Designing an antibody Fv against a pyridoxamine 5'-phosphate oxidase family protein

Target, a pyridoxamine 5'-phosphate oxidase family protein from Latilactobacillus curvatus: MRKFQKFVNQTNEMMLSTSDENGQPSSRQMRFIVLDDAPNIWYFGTAPDTPKIEELDRGLAAIHTMPTSEGMTIASSRLRVYRAQYKLDELADYYNAQVPGFMDSLSAEDREREIIYAIELKSARLDSWTQHEEVTFIND

Starting Fv (H: and L: mark heavy- and light-chain residues, numbered sequentially; target residues have no prefix): VH: EVHLVESGGALVKPGGSLKLSCAASGFNFGFRSASWVRQTPDKRLEWVATIYQGGSLIYYPDSVKGQFTISRDNAKNTLYLQMSSLKSEDTAMYYCSIKDISGARYWGQGTSVTVSS VL: DVLMTQTPLSLPVSLGDQASISCKSSQSLLNFKGINLLEWYLQKPGQSPKLLVYKASNRASGVPDRFSGSGSGTDFTLKISRVEAEDLGTYYCFQTSYYSYAFGGGTKLEIK

Computed backbone of the complex, before any changes:
Amino acid sequence: MRKFQKFVNQTNEMMLSTSDENGQPSSRQMRFIVLDDAPNIWYFGTAPDTPKIEELDRGLAAIHTMPTSEGMTIASSRLRVYRAQYKLDELADYYNAQVPGFMDSLSAEDREREIIYAIELKSARLDSWTQHEEVTFIND
Amino acid sequence: EVHLVESGGALVKPGGSLKLSCAASGFNFGFRSASWVRQTPDKRLEWVATIYQGGSLIYYPDSVKGQFTISRDNAKNTLYLQMSSLKSEDTAMYYCSIKDISGARYWGQGTSVTVSS
Amino acid sequence: DVLMTQTPLSLPVSLGDQASISCKSSQSLLNFKGINLLEWYLQKPGQSPKLLVYKASNRASGVPDRFSGSGSGTDFTLKISRVEAEDLGTYYCFQTSYYSYAFGGGTKLEIK
């Protein structure tokens, strides 16, 4: 838990993997933010008119972060993804702090159209060349 | 305007079961974490359960783990608490609450549960 | 588990007095972002608890500026600069910095 909390503060970029209705996977890099009270709930926005919307709405995904400054990655496939109907502008302070330049890269129209998703991690793996740890966020 | 209404409180014999509901209106419930909190007759407040927006992150204190089950139906804007094996110490006013993005919390008016022979 | 100790248990005042209520935690309430997820509530007889302060020092909407929260880590204070009749009741602190949430035992603010 303490290592996860440390490393989640050091990363804002992940490979997000989803699949279509036939199980065909696809992946893309996404920026994400973390709000104040749950380090294992991550938020990201995406444009509404892409195939990934249908894939995300199936509720399953996998993530793998880019390495932190200390070479640590966070990965999970035990998670749930769902729409978090925040407006992007409600998250602007978090984006400005955690992903500088992101809000400014979007027009006012694009900000309004952004669909916000949440990822609730049930567990995660923390990996580097020398360290391997699993963290569980649910009691089962 | 945030509005939460608890229901389902009753007089129940020890060992009985009861399901509480909390109906939410005036906001989108499905995007808020939600909790049950109880107030015992001596006026002490005790946290009982929390469920996060996606429904998969759920936490209980040891005092009710295995006895109570929190759940939510986001399509109906409703929070539930299934209580089983009720004991006299479960006698309390039960409140639901939600938390917004700023960190502020809102509470309902409560529903009364009495466990007595 | 985090233990929350609230003092005093009873605080008799005259209207217009300054009041100060203490809440101490057994562990630091600084979370992974360095935020104290500590809340203060007022409960009047026959009513549900009403939020006064969140994140240790942020006043909730509609709360008069005579209420102020302060503190960090393990020691927190709610201060009322001039007590009014509508401020009487029982005050609680509540922490959510850890997944095992906890309330303080309460402080009854009452007339001498």
């Amino acid at each position: 838990m303490r290592k996860f909390q440390k490393f989640v503060n050091q990363t804002n970029e992940m490979m997000l993997s989803t699949s279509d209705e036939n199980g065909q996977p696809s992946s893309r890099q996404m920026r994400f933010i973390v709000l104040d009270d749950a380090p294992n709930i991550w938020y990201f926005g995406t444009a509404p008119d892409t195939p990934k919307i249908e894939e995300l709405d199936r509720g399953l995904a996998a993530i793998h972060t880019m390495p932190t400054s200390e070479g640590m990655t966070i990965a999970s496939s035990r998670l749930r993804v769902y729409r978090a109907q925040y407006k992007l502008d409600e998250l602007a302070d978090y984006y400005n702090a955690q992903v500088p330049g992101f809000m400014d890269s979007l027009s006012a129209e694009d900000r309004e159209r952004e669909i916000i998703y949440a990822i609730e991690l049930k567990s995660a793996r923390l990996d580097s060349w020398t360290q391997h740890e699993e963290v569980t966020f649910i009691n089962d | 305007e945030v509005h939460l209404v608890e229901s389902g409180g009753a007089l129940v014999k020890p060992g009985g079961s009861l399901k509480l509901s909390c109906a939410a209106s005036g906001f989108n419930f499905g995007f808020r974490s939600a909790s049950w909190v109880r107030q015992t007759p001596d006026k002490r407040l005790e946290w009982v359960a929390t469920i996060y927006q996606g429904g998969s992150l759920i936490y209980y204190p040891d005092s009710v783990k295995g006895q109570f089950t929190i759940s939510r139906d986001n399509a109906k804007n409703t929070l539930y608490l299934q209580m089983s094996s009720l004991k006299s110490e479960d006698t309390a006013m039960y409140y639901c609450s939600i938390k917004d993005i700023s960190g502020a919390r809102y509470w309902g008016q409560g529903t009364s549960v009495t466990v007595s022979s | 588990d985090v233990l929350m100790t609230q003092t005093p248990l009873s605080l008799p005042v005259s209207l217009g007095d300054q009041a100060s209520i203490s809440c101490k935690s057994s562990q630091s309430l600084l979370n992974f972002k360095g935020i104290n997820l500590l809340e203060w509530y007022l409960q009047k007889p026959g009513q549900s608890p009403k939020l006064l302060v969140y994140k240790a020092s942020n006043r909730a909407s509609g709360v008069p500026d005579r209420f102020s929260g302060s503190g960090s880590g393990t020691d927190f204070t709610l201060k009322i600069s001039r007590v009014e009749a509508e401020d009487l009741g029982t005050y609680y602190c509540f922490q959510t910095s850890y997944y095992s949430y906890a309330f303080g035992g309460g402080t009854k603010l009452e007339i001498k």

All structures and binding effects described here are predicted by computation, and none was measured in a laboratory.

1. In CDR-L1, L:I35 packs against the target's D36. What does I to N at position L:35 do to the starting design? Prediction: affinity decreases. The asparagine hydrogen-bonds to D36, but the heavy chain loses contacts with Q85 and E120. The new bond may not make up for the larger side chain's packing. The starting design remains the incumbent, the best so far.

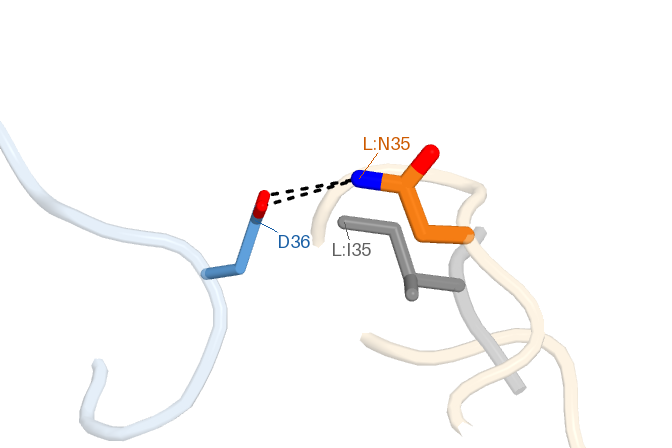
I to N at L:35 beside D36, with the old side chain gray, the new one orange and the target's residues blue. These views use one predicted model apiece and draw its polar contacts as dashes; the text counts only contacts that most of the models share.

2. Nearby, L:L37 rests against the target's D37. How does L to M at position L:37 fare? Prediction: a gain, and the mutant becomes the incumbent. Methionine only grazes D37, so the contacts do not explain the improvement.

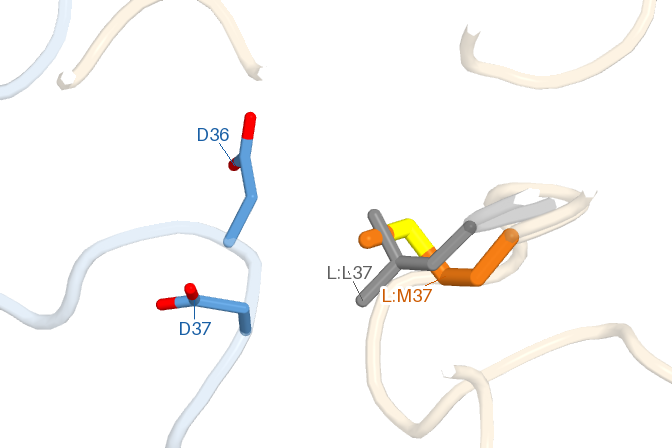
L to M at L:37, with D36 and D37.

3. H:K99 in CDR-H3 forms a salt bridge with D37. What follows from K to R at position H:99? Prediction: affinity is essentially unchanged. Arginine keeps the positive charge and lies against D37 without the salt bridge, so that exact pairing seems dispensable. The lysine stays.

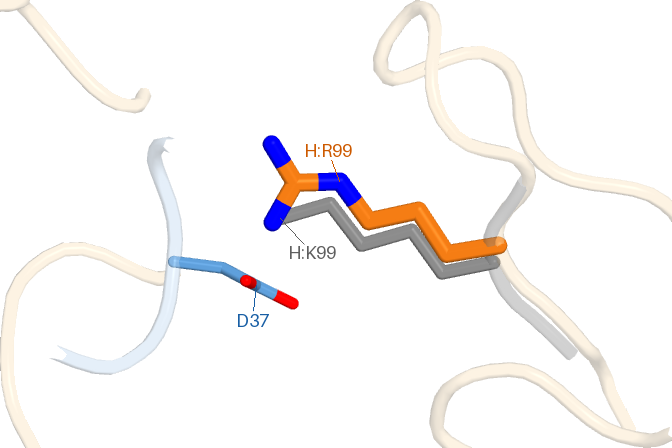
K to R at H:99, with D37.

4. H:Y59 in CDR-H2 hydrogen-bonds to the backbone of F137 and packs against N139. What is the effect of Y to D at position H:59? Prediction: the mutant is a poorer binder and is dropped. Aspartate makes no lasting target contact, and H:L57 loses its packing on I41, E120 and F137. Replacing a ring with a small charged group may unsettle this part of the loop.

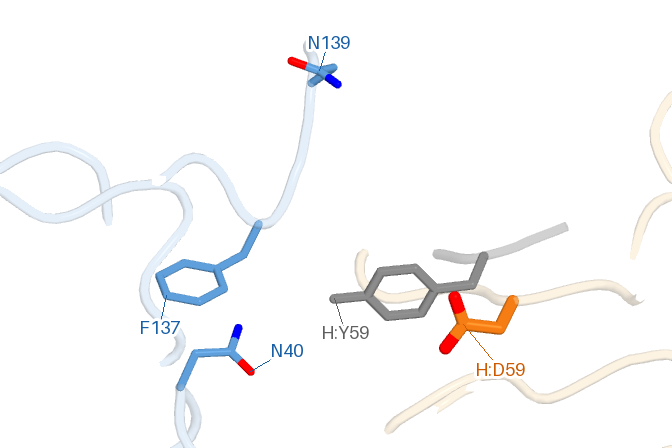
Y to D at H:59, with N40, F137 and N139.

5. H:F31 in CDR-H1 packs against Q85, H:I58 in CDR-H2 brushes N139, and L:Y99 in CDR-L3 hydrogen-bonds to N40. What comes of combining F to Y at position H:31, I to Y at position H:58 and Y to W at position L:99? Prediction: the set is neutral and is not kept. H:Y31 reaches Y86 as well as Q85, H:Y58 bonds to N139 through its backbone, and L:W99 trades the N40 bond for packing on M1. The effects may be small or may cancel.

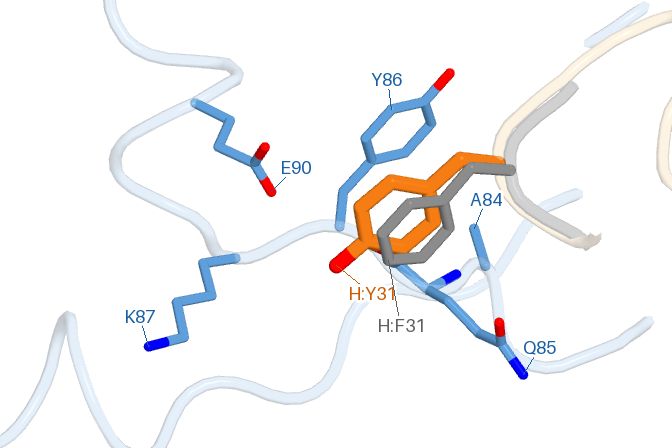
F to Y at H:31, with Q85, Y86 and their neighbours.

6. From CDR-L2, L:K55 makes a salt bridge with D36. How does the design respond to K to A at position L:55? Prediction: a large loss, so the incumbent stands. Alanine has no steady hold on the target, and little else moves. A positive charge beside D36 therefore appears to be important here.

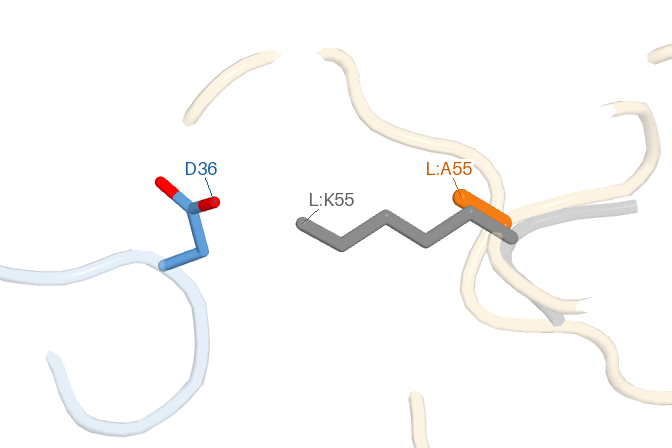
K to A at L:55, with D36.

7. L:F32 in CDR-L1 nestles among Q5, V8, V34, D36, A38 and P39, while its backbone bonds to N9. What happens with F to N at position L:32? Prediction: affinity falls sharply, and the mutation is discarded. The model cannot place the asparagine reliably, so its contacts are unknown. A small polar side chain probably cannot fill the partly nonpolar site that the ring occupies.

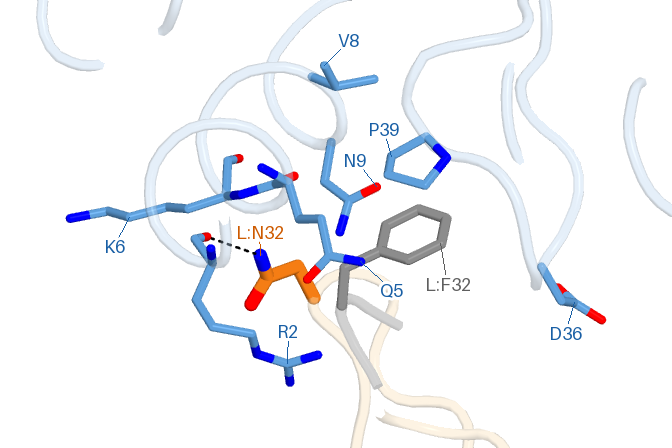
F to N at L:32, with Q5, V8, N9, D36 and P39.

8. The incumbent's L:Y99 still hydrogen-bonds to N40. What about Y to D at position L:99? Prediction: no appreciable change, and the tyrosine is retained. Aspartate finds no stable partner on the target, which suggests that the N40 bond contributes little.

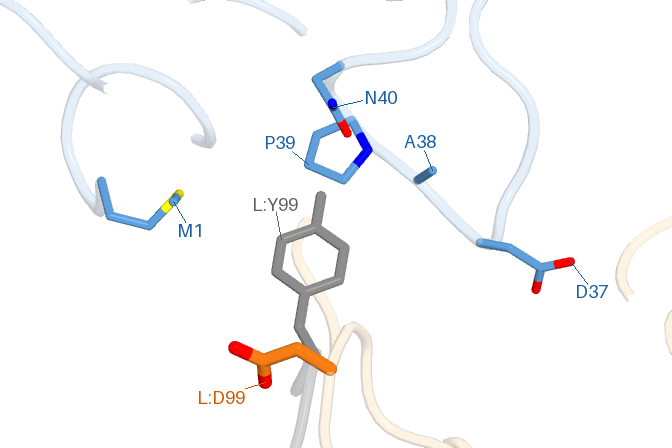
Y to D at L:99, with M1, P39 and N40.

9. H:Y59 bonds to the F137 backbone and leans on N139. Where does Y to F at position H:59 lead? Prediction: it is neutral, leaving the incumbent in place. Phenylalanine has no persistent target contact, while H:L57 gives up packing on E120 and picks up I138. Aspartate also lost the tyrosine's contacts but was predicted to be deleterious, so the ring seems to matter more than the hydrogen bond, perhaps by supporting the loop.

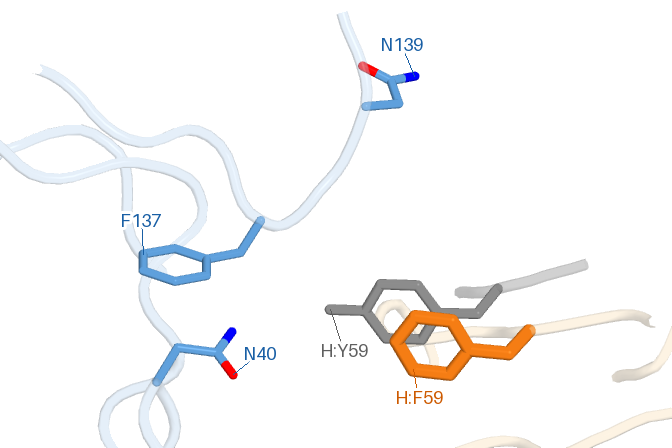
Y to F at H:59, with N40, F137 and N139.

10. H:Q53 in CDR-H2 hydrogen-bonds to Y43 and packs against Y82. What does Q to E at position H:53 bring? Prediction: affinity increases, giving a new incumbent. Glutamate bonds to both Y43 and Y86 and packs against all three tyrosines. Its carboxylate is a good acceptor for their hydroxyl groups, which may explain the gain. H:R32 also forms a salt bridge with D37, although some heavy-chain contacts with Y82, Q85 and E120 lapse.

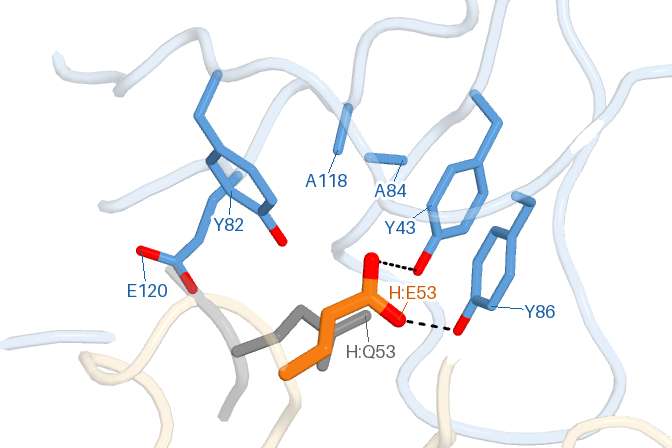
Q to E at H:53, with Y43, Y82 and Y86.

11. In CDR-H1, H:F31 now only skims Y86 and H:S33 has no regular target contact. In CDR-H2, H:Y52 hydrogen-bonds to D37 and packs against D37, A38 and I41. How do F to N at position H:31, S to I at position H:33 and Y to F at position H:52 fare together? Prediction: the mutant is a better binder, and all three are carried forward. H:N31 bonds to the Q85 backbone and, through its own backbone, to Y86. H:I33 packs against D37, and H:F52 keeps the ring's packing without the hydrogen bond. H:R32 lets go of D37. A closer fit at either patch could be responsible, but no single mutation can be credited.

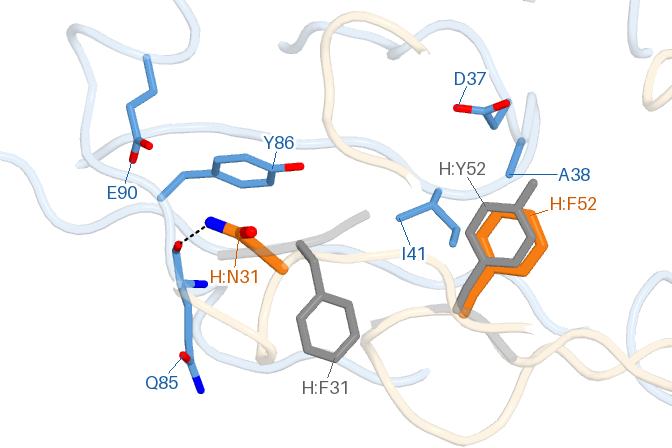
Y to F at H:52 and F to N at H:31, with D37, A38, I41, Q85 and Y86.

12. H:N28 in CDR-H1 bonds to the Q85 backbone, and H:G55 in CDR-H2 just reaches R80. L:K33 in CDR-L1 bonds to the backbone of V34 and L35 and forms a salt bridge with D36. What results from N to A at position H:28, G to V at position H:55 and K to L at position L:33? Prediction: the set is strongly deleterious and is rejected. H:A28 and H:V55 make no sustained target contact, and L:L33 packs only against N9. Losing the lysine's polar network is a plausible cause, though the other mutations may share the blame.

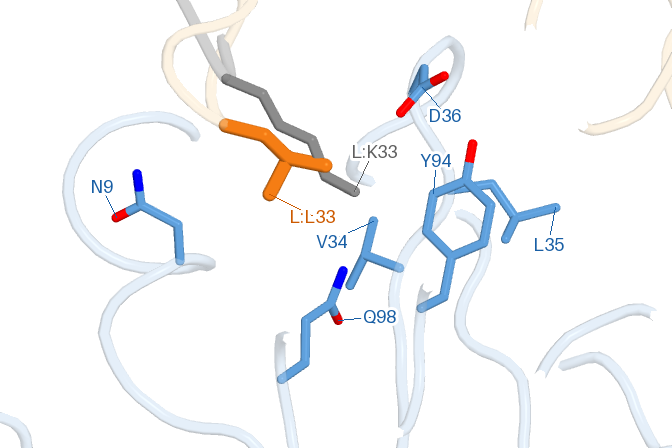
K to L at L:33, with N9, V34, L35 and D36.

13. L:I35 continues to pack against D36. What is the outcome of I to R at position L:35? Prediction: affinity stays about level, so isoleucine remains. Arginine keeps the packing, which asparagine did not, and adds a salt bridge to D36. However, L:K33 loses its packing on D36 and its bond to V34, perhaps offsetting the new charge pair.

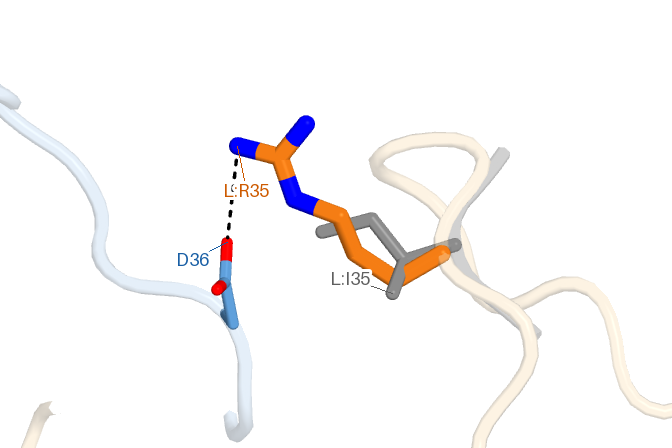
I to R at L:35, with D36.

14. H:E53 now bonds to Y43 and Y82, H:I101 in CDR-H3 packs among L35, Y86 and Y94, and L:N31 in CDR-L1 bonds to the D36 backbone. What do E to D at position H:53, I to R at position H:101 and N to R at position L:31 do? Prediction: a large loss, and none is kept. The shorter H:D53 bonds only to Y82. H:R101 leaves L35 and Y94 for a salt bridge with E90, and L:R31 bonds to the backbone of D36 and D37. The new polar contacts may not repay the lost hydrophobic packing and Y43 bond, but the effects cannot be separated.

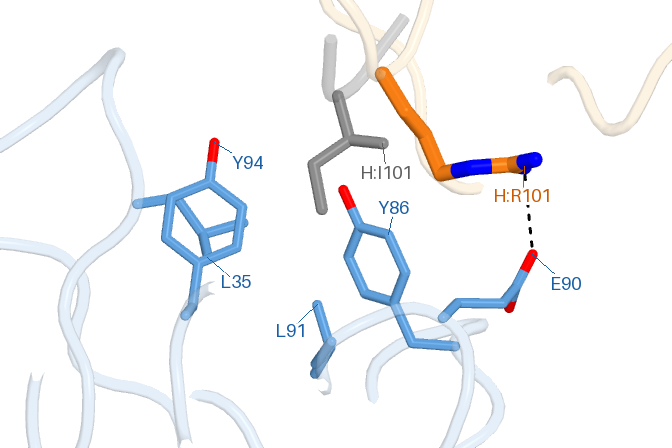
I to R at H:101, with L35, Y86, E90 and Y94.

15. In CDR-H2, the H:G54 backbone bonds to R80, and H:S56 bonds to R80 and E120. L:K33 holds V34, L35 and D36. What is the effect of G to Y at position H:54, S to E at position H:56 and K to Y at position L:33? Prediction: the mutant is a far poorer binder, and the incumbent stays. H:Y54 lies on Y82, A84 and Q85, H:E56 sits against I41 and the like-charged E120, and L:Y33 turns to N9, V34 and Q98. Both mutated heavy-chain positions lose their R80 bonds. As in trial 12, removal of L:K33 is a suspect, though it is never tested alone.

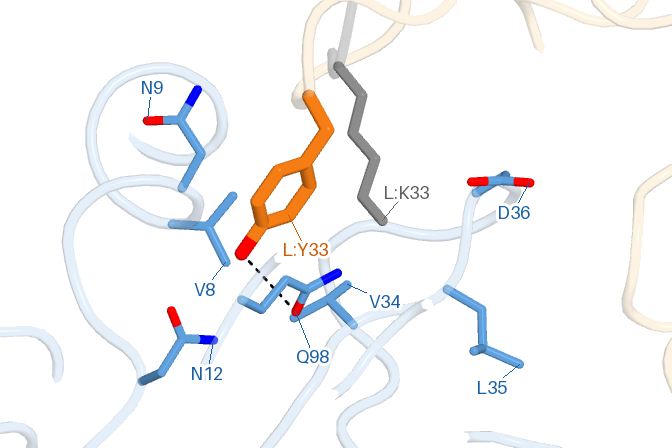
K to Y at L:33, with N9, V34, L35, D36 and Q98.

16. L:Y99 now makes only glancing contact with P39. How does Y to F at position L:99 compare? Prediction: it is neutral and is not adopted. Phenylalanine packs against M1, as tryptophan did. Together with the aspartate result, this suggests a tolerant position.

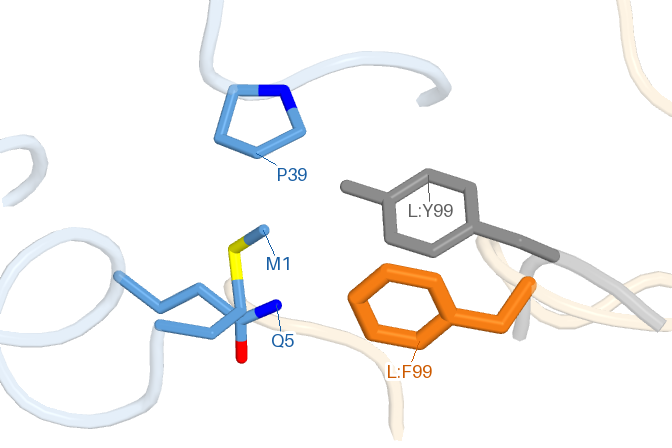
Y to F at L:99, with M1, Q5 and P39.

The best design is the incumbent from trial 11, a far better predicted binder than the start, with a confidently modelled interface. It carries L:M37, H:E53, H:N31, H:I33 and H:F52.

Final sequence: VH: EVHLVESGGALVKPGGSLKLSCAASGFNFGNRIASWVRQTPDKRLEWVATIFEGGSLIYYPDSVKGQFTISRDNAKNTLYLQMSSLKSEDTAMYYCSIKDISGARYWGQGTSVTVSS VL: DVLMTQTPLSLPVSLGDQASISCKSSQSLLNFKGINMLEWYLQKPGQSPKLLVYKASNRASGVPDRFSGSGSGTDFTLKISRVEAEDLGTYYCFQTSYYSYAFGGGTKLEIK

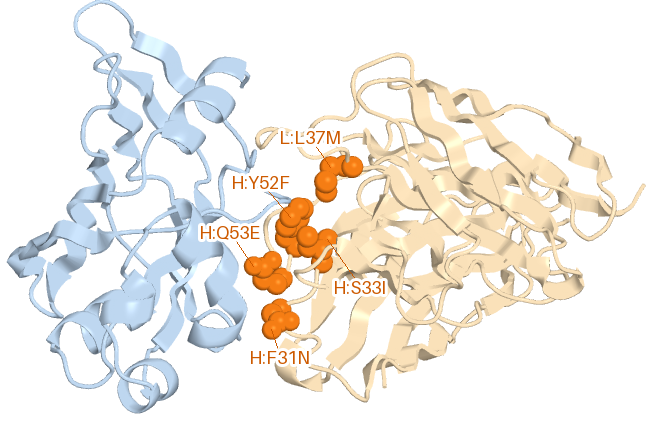
The final complex, with the target pale blue, the binder pale orange and side chains that differ from the start as orange spheres.

What does this target want from a binder? The predictions favor a firm grip on its loop from V34 to P39, with an aromatic ring at L:32 and a positive charge at L:55 facing D36. They also favor a sizeable side chain at L:35, methionine over leucine at L:37, and probably lysine at L:33. Beside D37, lysine and arginine serve about equally at H:99.

Among the target's tyrosines, the predictions favor glutamate at H:53 as a hydrogen-bond acceptor. H:N31, H:I33 and H:F52 are supported as a group, supplying polar bonds at Q85 and Y86 and packing from D37 to I41. H:59 does best with an aromatic ring, while L:99 tolerates varied side chains.

The changes to avoid are small polar residues at L:32 or L:35, loss of the charge at L:55, and aspartate at H:59. Evidence from combined mutations also cautions against charging the hydrophobic H:101 or enlarging H:54 to H:56. An added hydrogen bond or salt bridge does not by itself ensure a predicted gain.